# Mutations in a minibinder against a BsuPI domain protein

A surface that mixes exposed hydrocarbon with positive charge sets a binder two tasks: covering the nonpolar groups, and leaving the charged ones with water or a suitable partner. The site considered here, where phenylalanines, leucines and prolines lie among arginines, belongs to an intracellular proteinase inhibitor BsuPI domain-containing protein from Natrialbaceae. The binder has 72 residues.

Target sequence, possibly one domain of the protein: MPSPSTGADPVDRQERSRERERPDRSRTVDFGALSHAFLPERLRTRAITVTIETDRDCYRTGESVTLTVTLENRLPIPVRLRTESPVGWHWSVDGHPEGSAVARPASDRTGVISFARGERKRFRRRWPQRVRVSDHEWDAADPGRHTLEARIDRPDADARGLVDRTTLEIVA

Starting binder: MKIEKALEFLKENDEELYNFLSKLYESYENGTDSDPGFEEDYKDYTKEEKKQLIKMVLMFVEYNYPIKDLIE

Folding the sequences together gives this model.
């Protein structure tokens, strides 16, 4: 009866499979953690590029603005950034986060944005040319020049180059 | 650090890392002067910061490839 050790122990196969998977999990997580632990903050933040673009430079009143934010790791190794919010970044228009002049409390939870080697993360948003001015009230943006900004949610974002800005024109 | 050993390996196995490490190493050896394609991103790094990045690249190579003893 030479079969009992190979066919009779399904639990043993499950244990061996889990053991093999655990070293692979450790290696994957460990290098991202290794980069975070050993690469100075300045090097990690300098690796990341923030870009904001719009679909056009000029809009008529009432036209939706489509914007694209790109976060890119320029290094051929994984990088992680600590952030002061779980999402880790936001856009704003004329200094109003996501089109809102209604103040919100700062997030009390931190976050991490993880990048694989050379990874680009792209986010598309729409701005309908309206700014929230209270819980129930939205104002149309005036004609003229407007500034869109994207930033990583860090107090040092400007000093670290983790911000980008673009302008657009609204004509009546 | 055994940068030449890593470069010999990477030339055949990971052209992107080869090019990056090669340029980073030249920038490290020459201070802030590096070739134009690399220097725009990294010319403000100190010599010590470039060394730390080289070490991290070598650690990444050891993590992902069957090559050892690239770090002291």
């Amino acid at each position: 009866m030479p079969s009992p050790s190979t066919g009779a122990d399904p639990v043993d196969r499950q244990e061996r499979s889990r053991e093999r998977e655990r070293p692979d999990r450790s290696r994957t997580v460990d290098f991202g953690a290794l980069s975070h632990a050993f690469l100075p903050e300045r090097l990690r933040t300098r690796a990341i590029t923030v870009t904001i673009e719009t679909d056009r430079d000029c809009y008529r009143t009432g036209e939706s603005v489509t914007l694209t934010v790109t976060l890119e790791n320029r290094l051929p190794i994984p990088v992680r950034l600590r952030t002061e919010s779980p999402v880790g970044w936001h856009w704003s228009v004329d200094g109003h986060p996501e089109g809102s002049a209604v103040a919100r409390p700062a997030s009390d939870r931190t976050g991490v944005i993880s990048f694989a080697r050379g990874e680009r993360k792209r986010f598309r948003r729409r701005w309908p040319q309206r700014v929230r001015v209270s819980d129930h009230e939205w104002d149309a943006a005036d004609p003229g020049r407007h500034t869109l900004e994207a930033r990583i949610d860090r107090p040092d974002a400007d000093a670290r180059g983790l911000v980008d800005r673009t302008t657009l024109e609204i004509v009546a | 650090m055994k940068i030449e050993k890593a470069l010999e390996f990477l030339k055949e196995n990971d052209e992107e890392l080869y090019n990056f490490l090669s340029k980073l190493y030249e920038s490290y050896e020459n201070g802030t002067d590096s070739d134009p394609g690399f220097e725009e991103d990294y010319k403000d790094y100190t010599k010590e910061e470039k060394k730390q990045l080289i070490k991290m690249v070598l650690m990444f190579v050891e993590y992902n490839y069957p090559i050892k003893d690239l770090i002291e």

All structures and outcomes below come from computational prediction, and none is an experimental measurement. Each variant is compared with the template, the best design up to that point.

In the starting model, binder helix 4 lies across target Phe31, Leu34, Phe38, Leu39 and Ile77. Binder helix 2 meets the target loop carrying Leu75 and Pro76, and acidic binder residues pair with target Arg42, Arg46, Arg74 and Arg117.

## F60K

Predicted binding is much weaker with F60K, and the mutation is dropped. In the template, Phe60 of binder helix 4 rests against target Phe31, Ile77, Pro78 and Arg117. The variant cannot be placed reliably, so its contacts are unknown. Lysine probably suits the position poorly because it removes a broad ring and brings positive charge to a largely nonpolar patch beside an arginine.

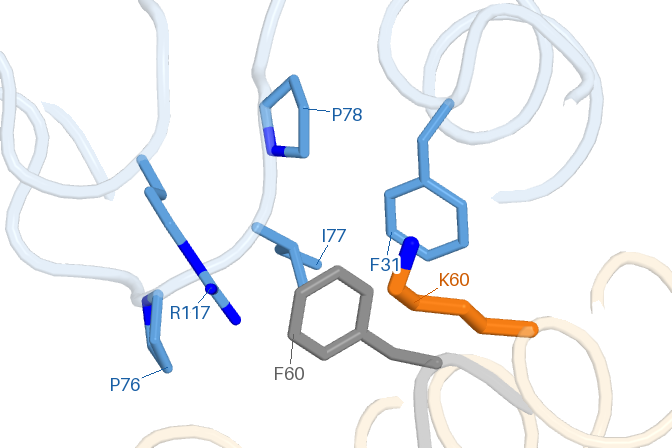
F60K near target Phe31, Ile77, Pro78 and Arg117, with the old side chain gray, the new one orange and target residues blue. Dashes in these pictures mark polar contacts in a single prediction; a bond that most other predictions lack is treated as absent in the text.

## E16W+D44W+M59L

The E16W+D44W+M59L variant is much less likely to bind, by the model, and is discarded. In the template, binder Glu16 and Asp44 form salt bridges with target Arg117 and Arg46, respectively, while binder Met59 touches target Leu34 and Phe38. No dependable complex emerges for the variant. Replacing both carboxylates with bulky tryptophans is a plausible cause, but the three effects cannot be separated.

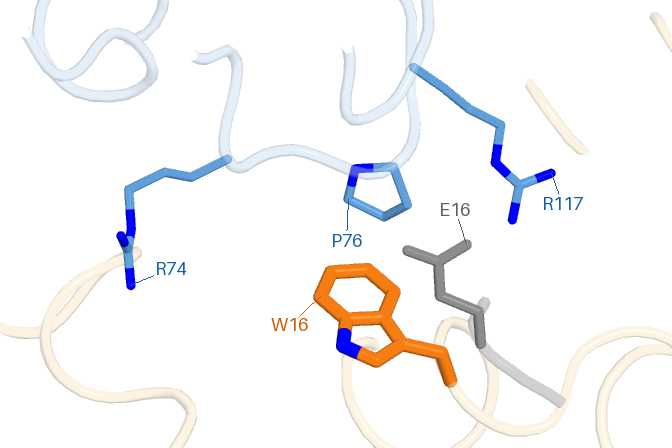
E16W near target Arg74, Pro76 and Arg117, with the variant laid onto the earlier design's pose.

## N64Q

N64Q leaves predicted binding essentially unchanged, and the template keeps asparagine. Asn64, in binder helix 4, has no consistent contact with the target, and the longer glutamine only grazes target Arg27. Exchanging one neutral amide for another appears to matter little at this edge.

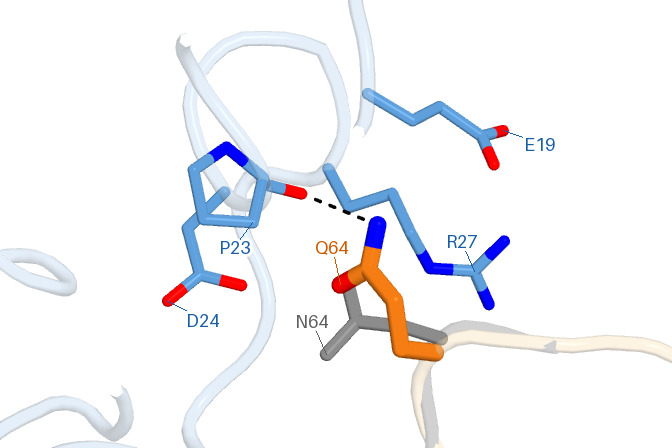
N64Q near target Glu19, Pro23, Asp24 and Arg27, with the old binder laid onto the new pose.

## Y63G

Y63G weakens predicted binding and is not kept. Tyr63 of binder helix 4 lies against target Phe31 and has a backbone hydrogen bond with target Arg27, whereas glycine just brushes target Thr28 and Val29. The binder shifts, and its Leu53, Met56 and Phe60 lose contact with target Leu75, Ser35 and Arg117, respectively. The ring may help seat the whole helix, which glycine's flexibility could also loosen.

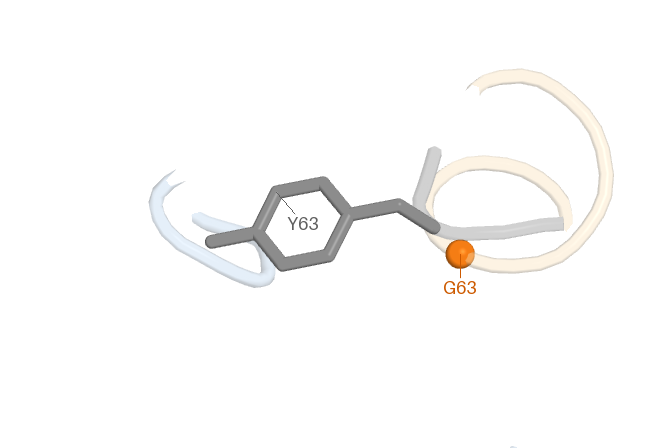
Y63G with the old binder laid onto the new pose, where no target residue is close enough to be drawn.

## D41E+Q52E+F60Y

Predicted binding is stronger for D41E+Q52E+F60Y, which becomes the template. In binder helix 3, Glu41 retains the aspartate's salt bridge with target Arg74 and also packs against that residue. In binder helix 4, Glu52 touches target Pro40 as glutamine did, and Tyr60 preserves the phenylalanine's contacts. Binder Asp44 loses a backbone hydrogen bond with target Arg42. Longer reach and extra negative charge could both suit this arginine-rich surface, although the comparison credits no single mutation.

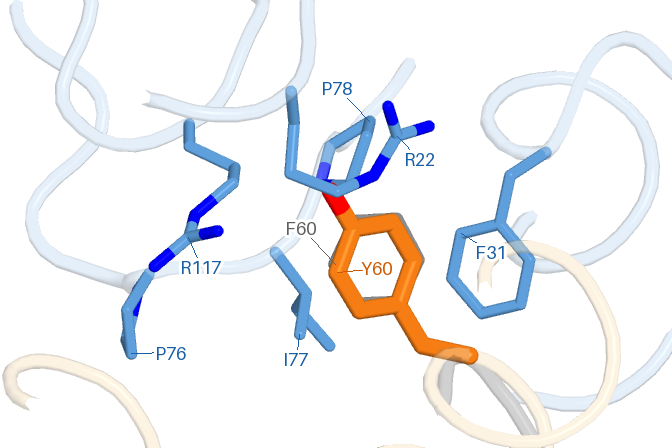
F60Y near target Phe31, Ile77, Pro78 and Arg117, with the old binder laid onto the new pose.

## E41D

Reverting one position with E41D makes the design less likely to bind, by the model, so Glu41 stays. Aspartate still pairs with target Arg74 but no longer packs against it, and neighbouring binder Tyr42 loses contact with target Leu75. Since the charge is the same, glutamate's extra methylene seems useful, and D41E probably contributed to the preceding gain.

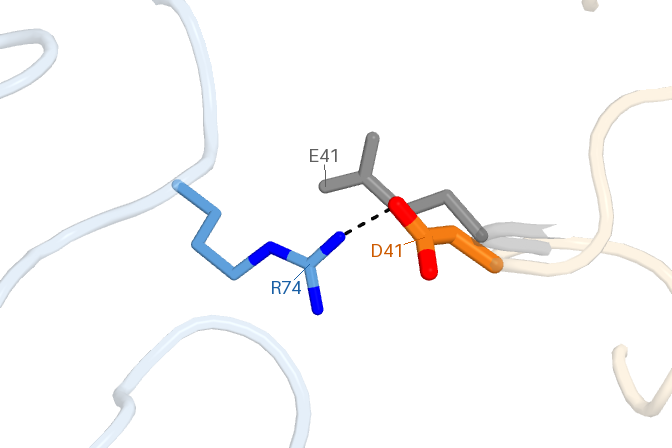
E41D beside target Arg74.

## Y60M

With Y60M, predicted binding is far weaker, and tyrosine is retained. Methionine still reaches target Phe31 and Ile77 but misses Pro78 and Arg117. Elsewhere, binder Leu53 trades target Leu75 for Leu39 and Leu43, binder Met56 leaves target Phe38, and binder Asp44 regains its hydrogen bond with target Arg42. Together with F60K, this suggests that the position needs a flat ring spanning the patch, and that hydrophobicity alone is insufficient.

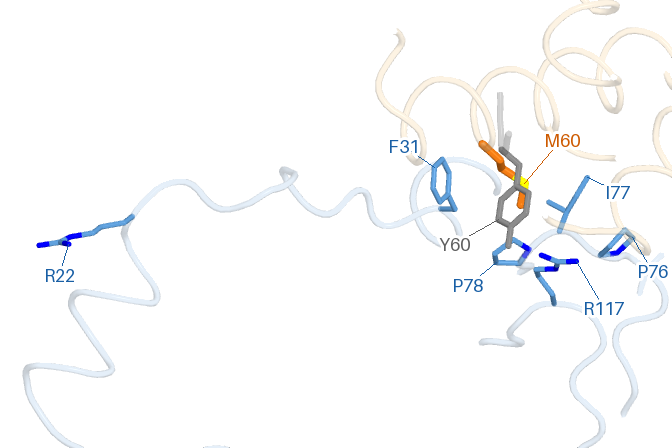
Y60M near target Phe31, Ile77, Pro78 and Arg117.

## M56A

The M56A variant is more likely to bind, by the model, and is carried forward as the template. Met56 of binder helix 4 contacts target Phe31, Ser35, Phe38, Leu39 and Ile77, while alanine touches only Phe38 and Leu39. Binder Glu49 gains a salt bridge with target Arg46. Methionine may have crowded the interface, with the small, helix-favoring alanine letting the surfaces settle together. A side chain with many neighbours is not necessarily a good fit.

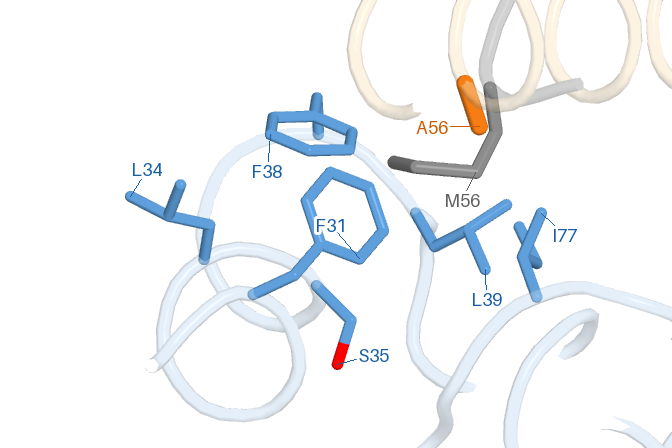
M56A among target Phe31, Leu34, Ser35, Phe38, Leu39 and Ile77.

## E16T

E16T gives weaker predicted binding and is rejected. Glu16, in binder helix 2, lies against target Pro76 and forms a salt bridge with target Arg117. Threonine makes only glancing contact with either, and the binder changes position. A short, neutral side chain presumably lacks both the reach and the charge that this spot rewards.

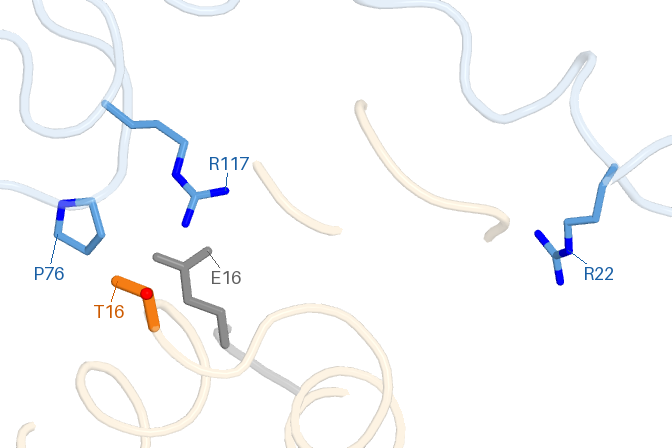
E16T near target Arg22, Pro76 and Arg117.

## M59F

By the model, M59F makes binding less likely, so methionine remains. In the current template, Met59 of binder helix 4 touches only target Phe38. Phenylalanine adds target Phe31 and Leu34, but the binder moves and its Asp44 loses a backbone hydrogen bond with target Arg46. The rigid ring may gain its local contacts at the expense of the overall fit.

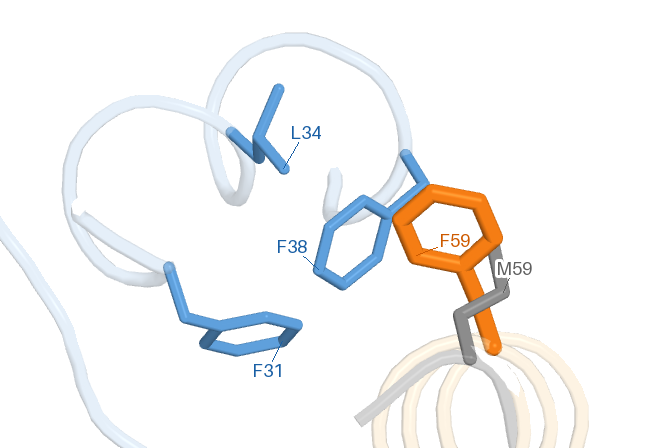
M59F beside target Phe31, Leu34 and Phe38.

## Y45E

Predicted binding is about the same with Y45E, and the template is unchanged. Tyr45, in the binder loop before helix 4, rests on target Leu43 and Arg46. Glutamate keeps the Leu43 contact and forms salt bridges with target Arg42 and Arg46. However, binder Asp44 and Glu49 lose their bonds to Arg46, although Glu49 now packs against Arg42. The new pairings seem to replace existing interactions with little net benefit.

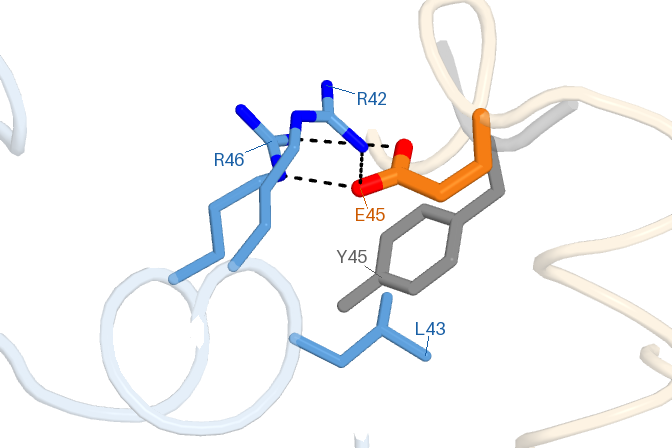
Y45E near target Arg42, Leu43 and Arg46.

## Y45D

The Y45D variant has weaker predicted binding and is set aside. Like glutamate, aspartate pairs with target Arg42 and Arg46 while binder Asp44 and Glu49 lose their bonds to Arg46. Unlike glutamate, it gives up the contact with target Leu43, and binder Leu53 also leaves target Leu75. Charge apparently compensates for the lost tyrosine only when the side chain is long enough to keep some nonpolar contact.

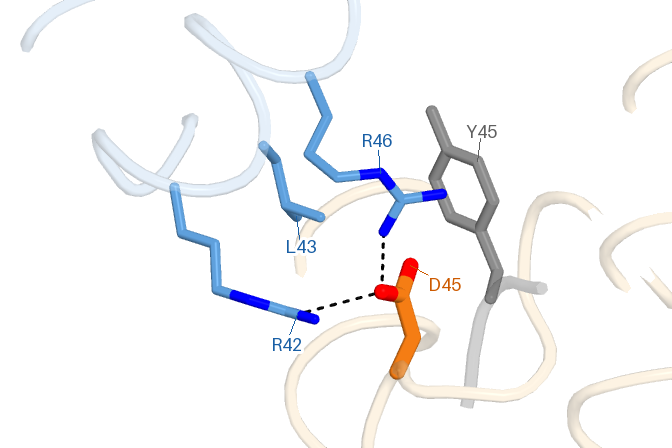
Y45D near target Arg42, Leu43 and Arg46.

## E49Q+M59A+Y63D

Combining E49Q+M59A+Y63D in binder helix 4 weakens predicted binding, and none of the three is adopted. Gln49 still touches target Leu43, but a hydrogen bond to target Arg46 replaces the salt bridges with Arg42 and Arg46. Ala59 no longer reaches target Phe38. Asp63 only skims target Ser3, whereas Tyr63 in this template covers target Val29, Phe31 and Leu34. The binder shifts, and its Tyr60 loses target Phe31 and Arg117. Any of these losses could contribute.

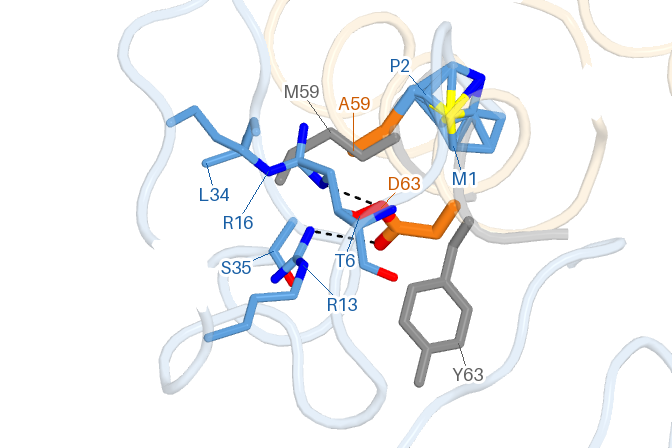
Y63D and M59A with target residues including Arg13, Arg16, Leu34 and Ser35, and the old binder laid onto the new pose.

## E16Q+Y60D+Y63F

The model rates E16Q+Y60D+Y63F as much less likely to bind, and the template stands. Binder Gln16 touches target Pro76 and Arg117 without the salt bridge, and binder Asp60 retains only target Ile77. Binder Phe63 preserves the tyrosine's contacts, while binder Glu49 gains packing with target Arg42. Loss of the ring at position 60 is the leading suspect, given F60K and Y60M, but is not isolated here.

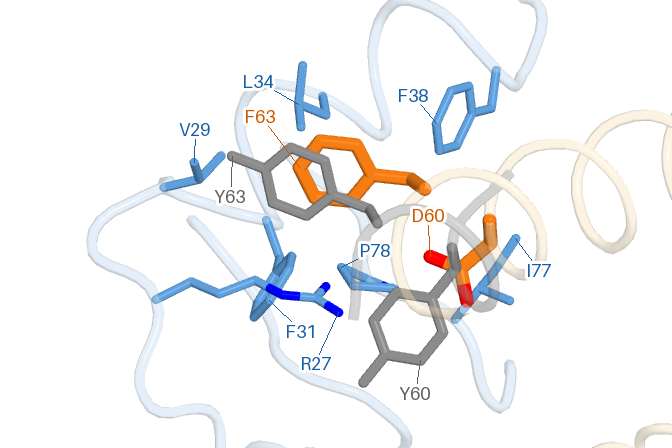
Y60D and Y63F near target Val29, Phe31, Leu34, Ile77 and Pro78.

## D14E

Predicted binding is weaker after D14E, so the binder keeps aspartate. Both residues form a salt bridge with target Arg117 from the loop before binder helix 2, and the contacts do not explain the difference. The longer acid, helpful at binder position 41, is thus no general improvement.

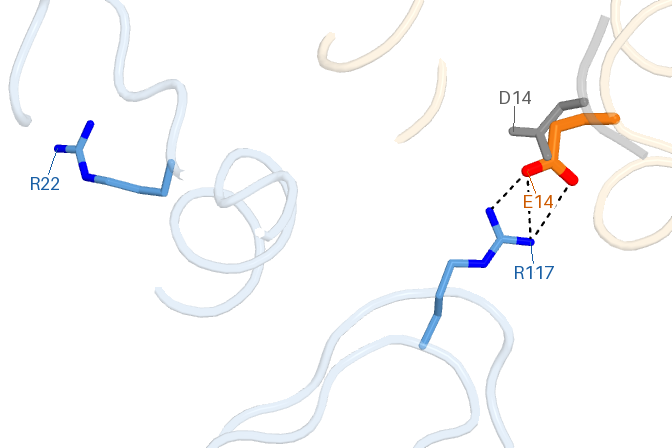
D14E near target Arg22 and Arg117.

## F20Y+Y45K+Y60M

F20Y+Y45K+Y60M greatly weakens predicted binding and is not carried forward. In the template, Phe20 of binder helix 2 covers target Leu75 and Pro76. The variant has no trustworthy placement from which to read new contacts. Y60M was already very damaging alone, and binder Lys45 could be repelled by target Arg42 and Arg46. The effect of F20Y remains unknown.

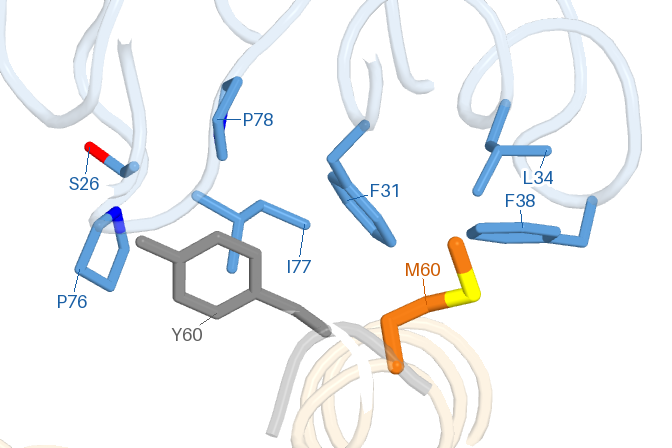
Y60M near target Phe31, Ile77 and Pro78, with the variant laid onto the earlier design's pose.

## Y45F

With Y45F, the design is less likely to bind, by the model, and Tyr45 is kept. Phenylalanine rests on target Leu43 and Arg46 just as tyrosine does, yet the binder shifts and its Tyr63 loses target Val29. The local contacts reveal no role for the hydroxyl. Considering Y45E and Y45D too, the position may prefer a side chain with both a nonpolar body and a polar tip.

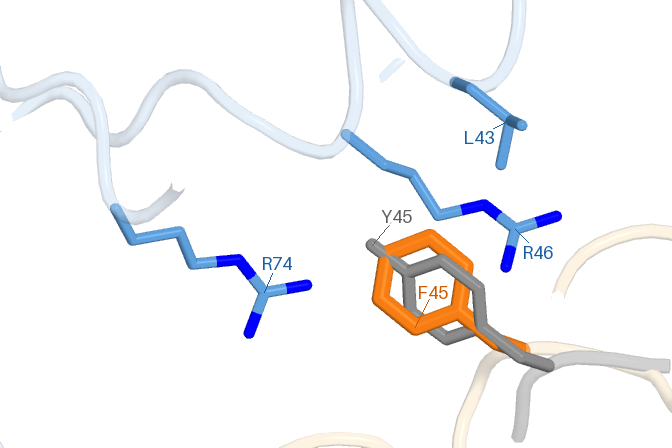
Y45F near target Leu43, Arg46 and Arg74, with the old binder laid onto the new pose.

## Final design and requirements of the site

The best design overall carries D41E+Q52E+M56A+F60Y. Its predicted binding is stronger than that of the starting binder, and its interface is modelled with confidence.

Final binder: MKIEKALEFLKENDEELYNFLSKLYESYENGTDSDPGFEEEYKDYTKEEKKELIKAVLMYVEYNYPIKDLIE

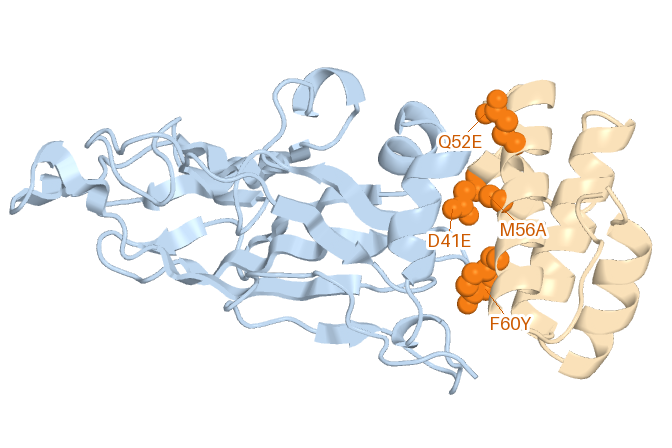
The whole final complex, with the target pale blue, the binder pale orange and side chains that differ from the start as orange spheres.

The predictions favor a nonpolar face on binder helix 4 with carefully matched side-chain sizes. Position 60 is the most sensitive of those tested and calls for an aromatic ring against target Phe31, Ile77, Pro78 and Arg117. Tyr63 covers target Val29, Phe31 and Leu34. Facing target Phe38, alanine is preferred to methionine at position 56, and methionine to phenylalanine at 59. Binder Leu17, Phe20 and Leu53 cover target Leu75 and Pro76, although none was varied alone.

Around this face, the predictions favor acids of suitable length: binder Asp14 and Glu16 at target Arg117, and glutamate at binder position 41, even though its pairing with target Arg74 is not a steady contact in the final model. Binder Glu49 pairs with target Arg42 and Arg46 but was changed only in combination. Binder position 45 accepts tyrosine or glutamate against target Leu43.

The model disfavors nonaromatic residues at binder position 60, glycine at 63, threonine at 16, and aspartate or phenylalanine at 45. Added bulk or salt bridges are also best avoided where they disturb the rest of the predicted interface.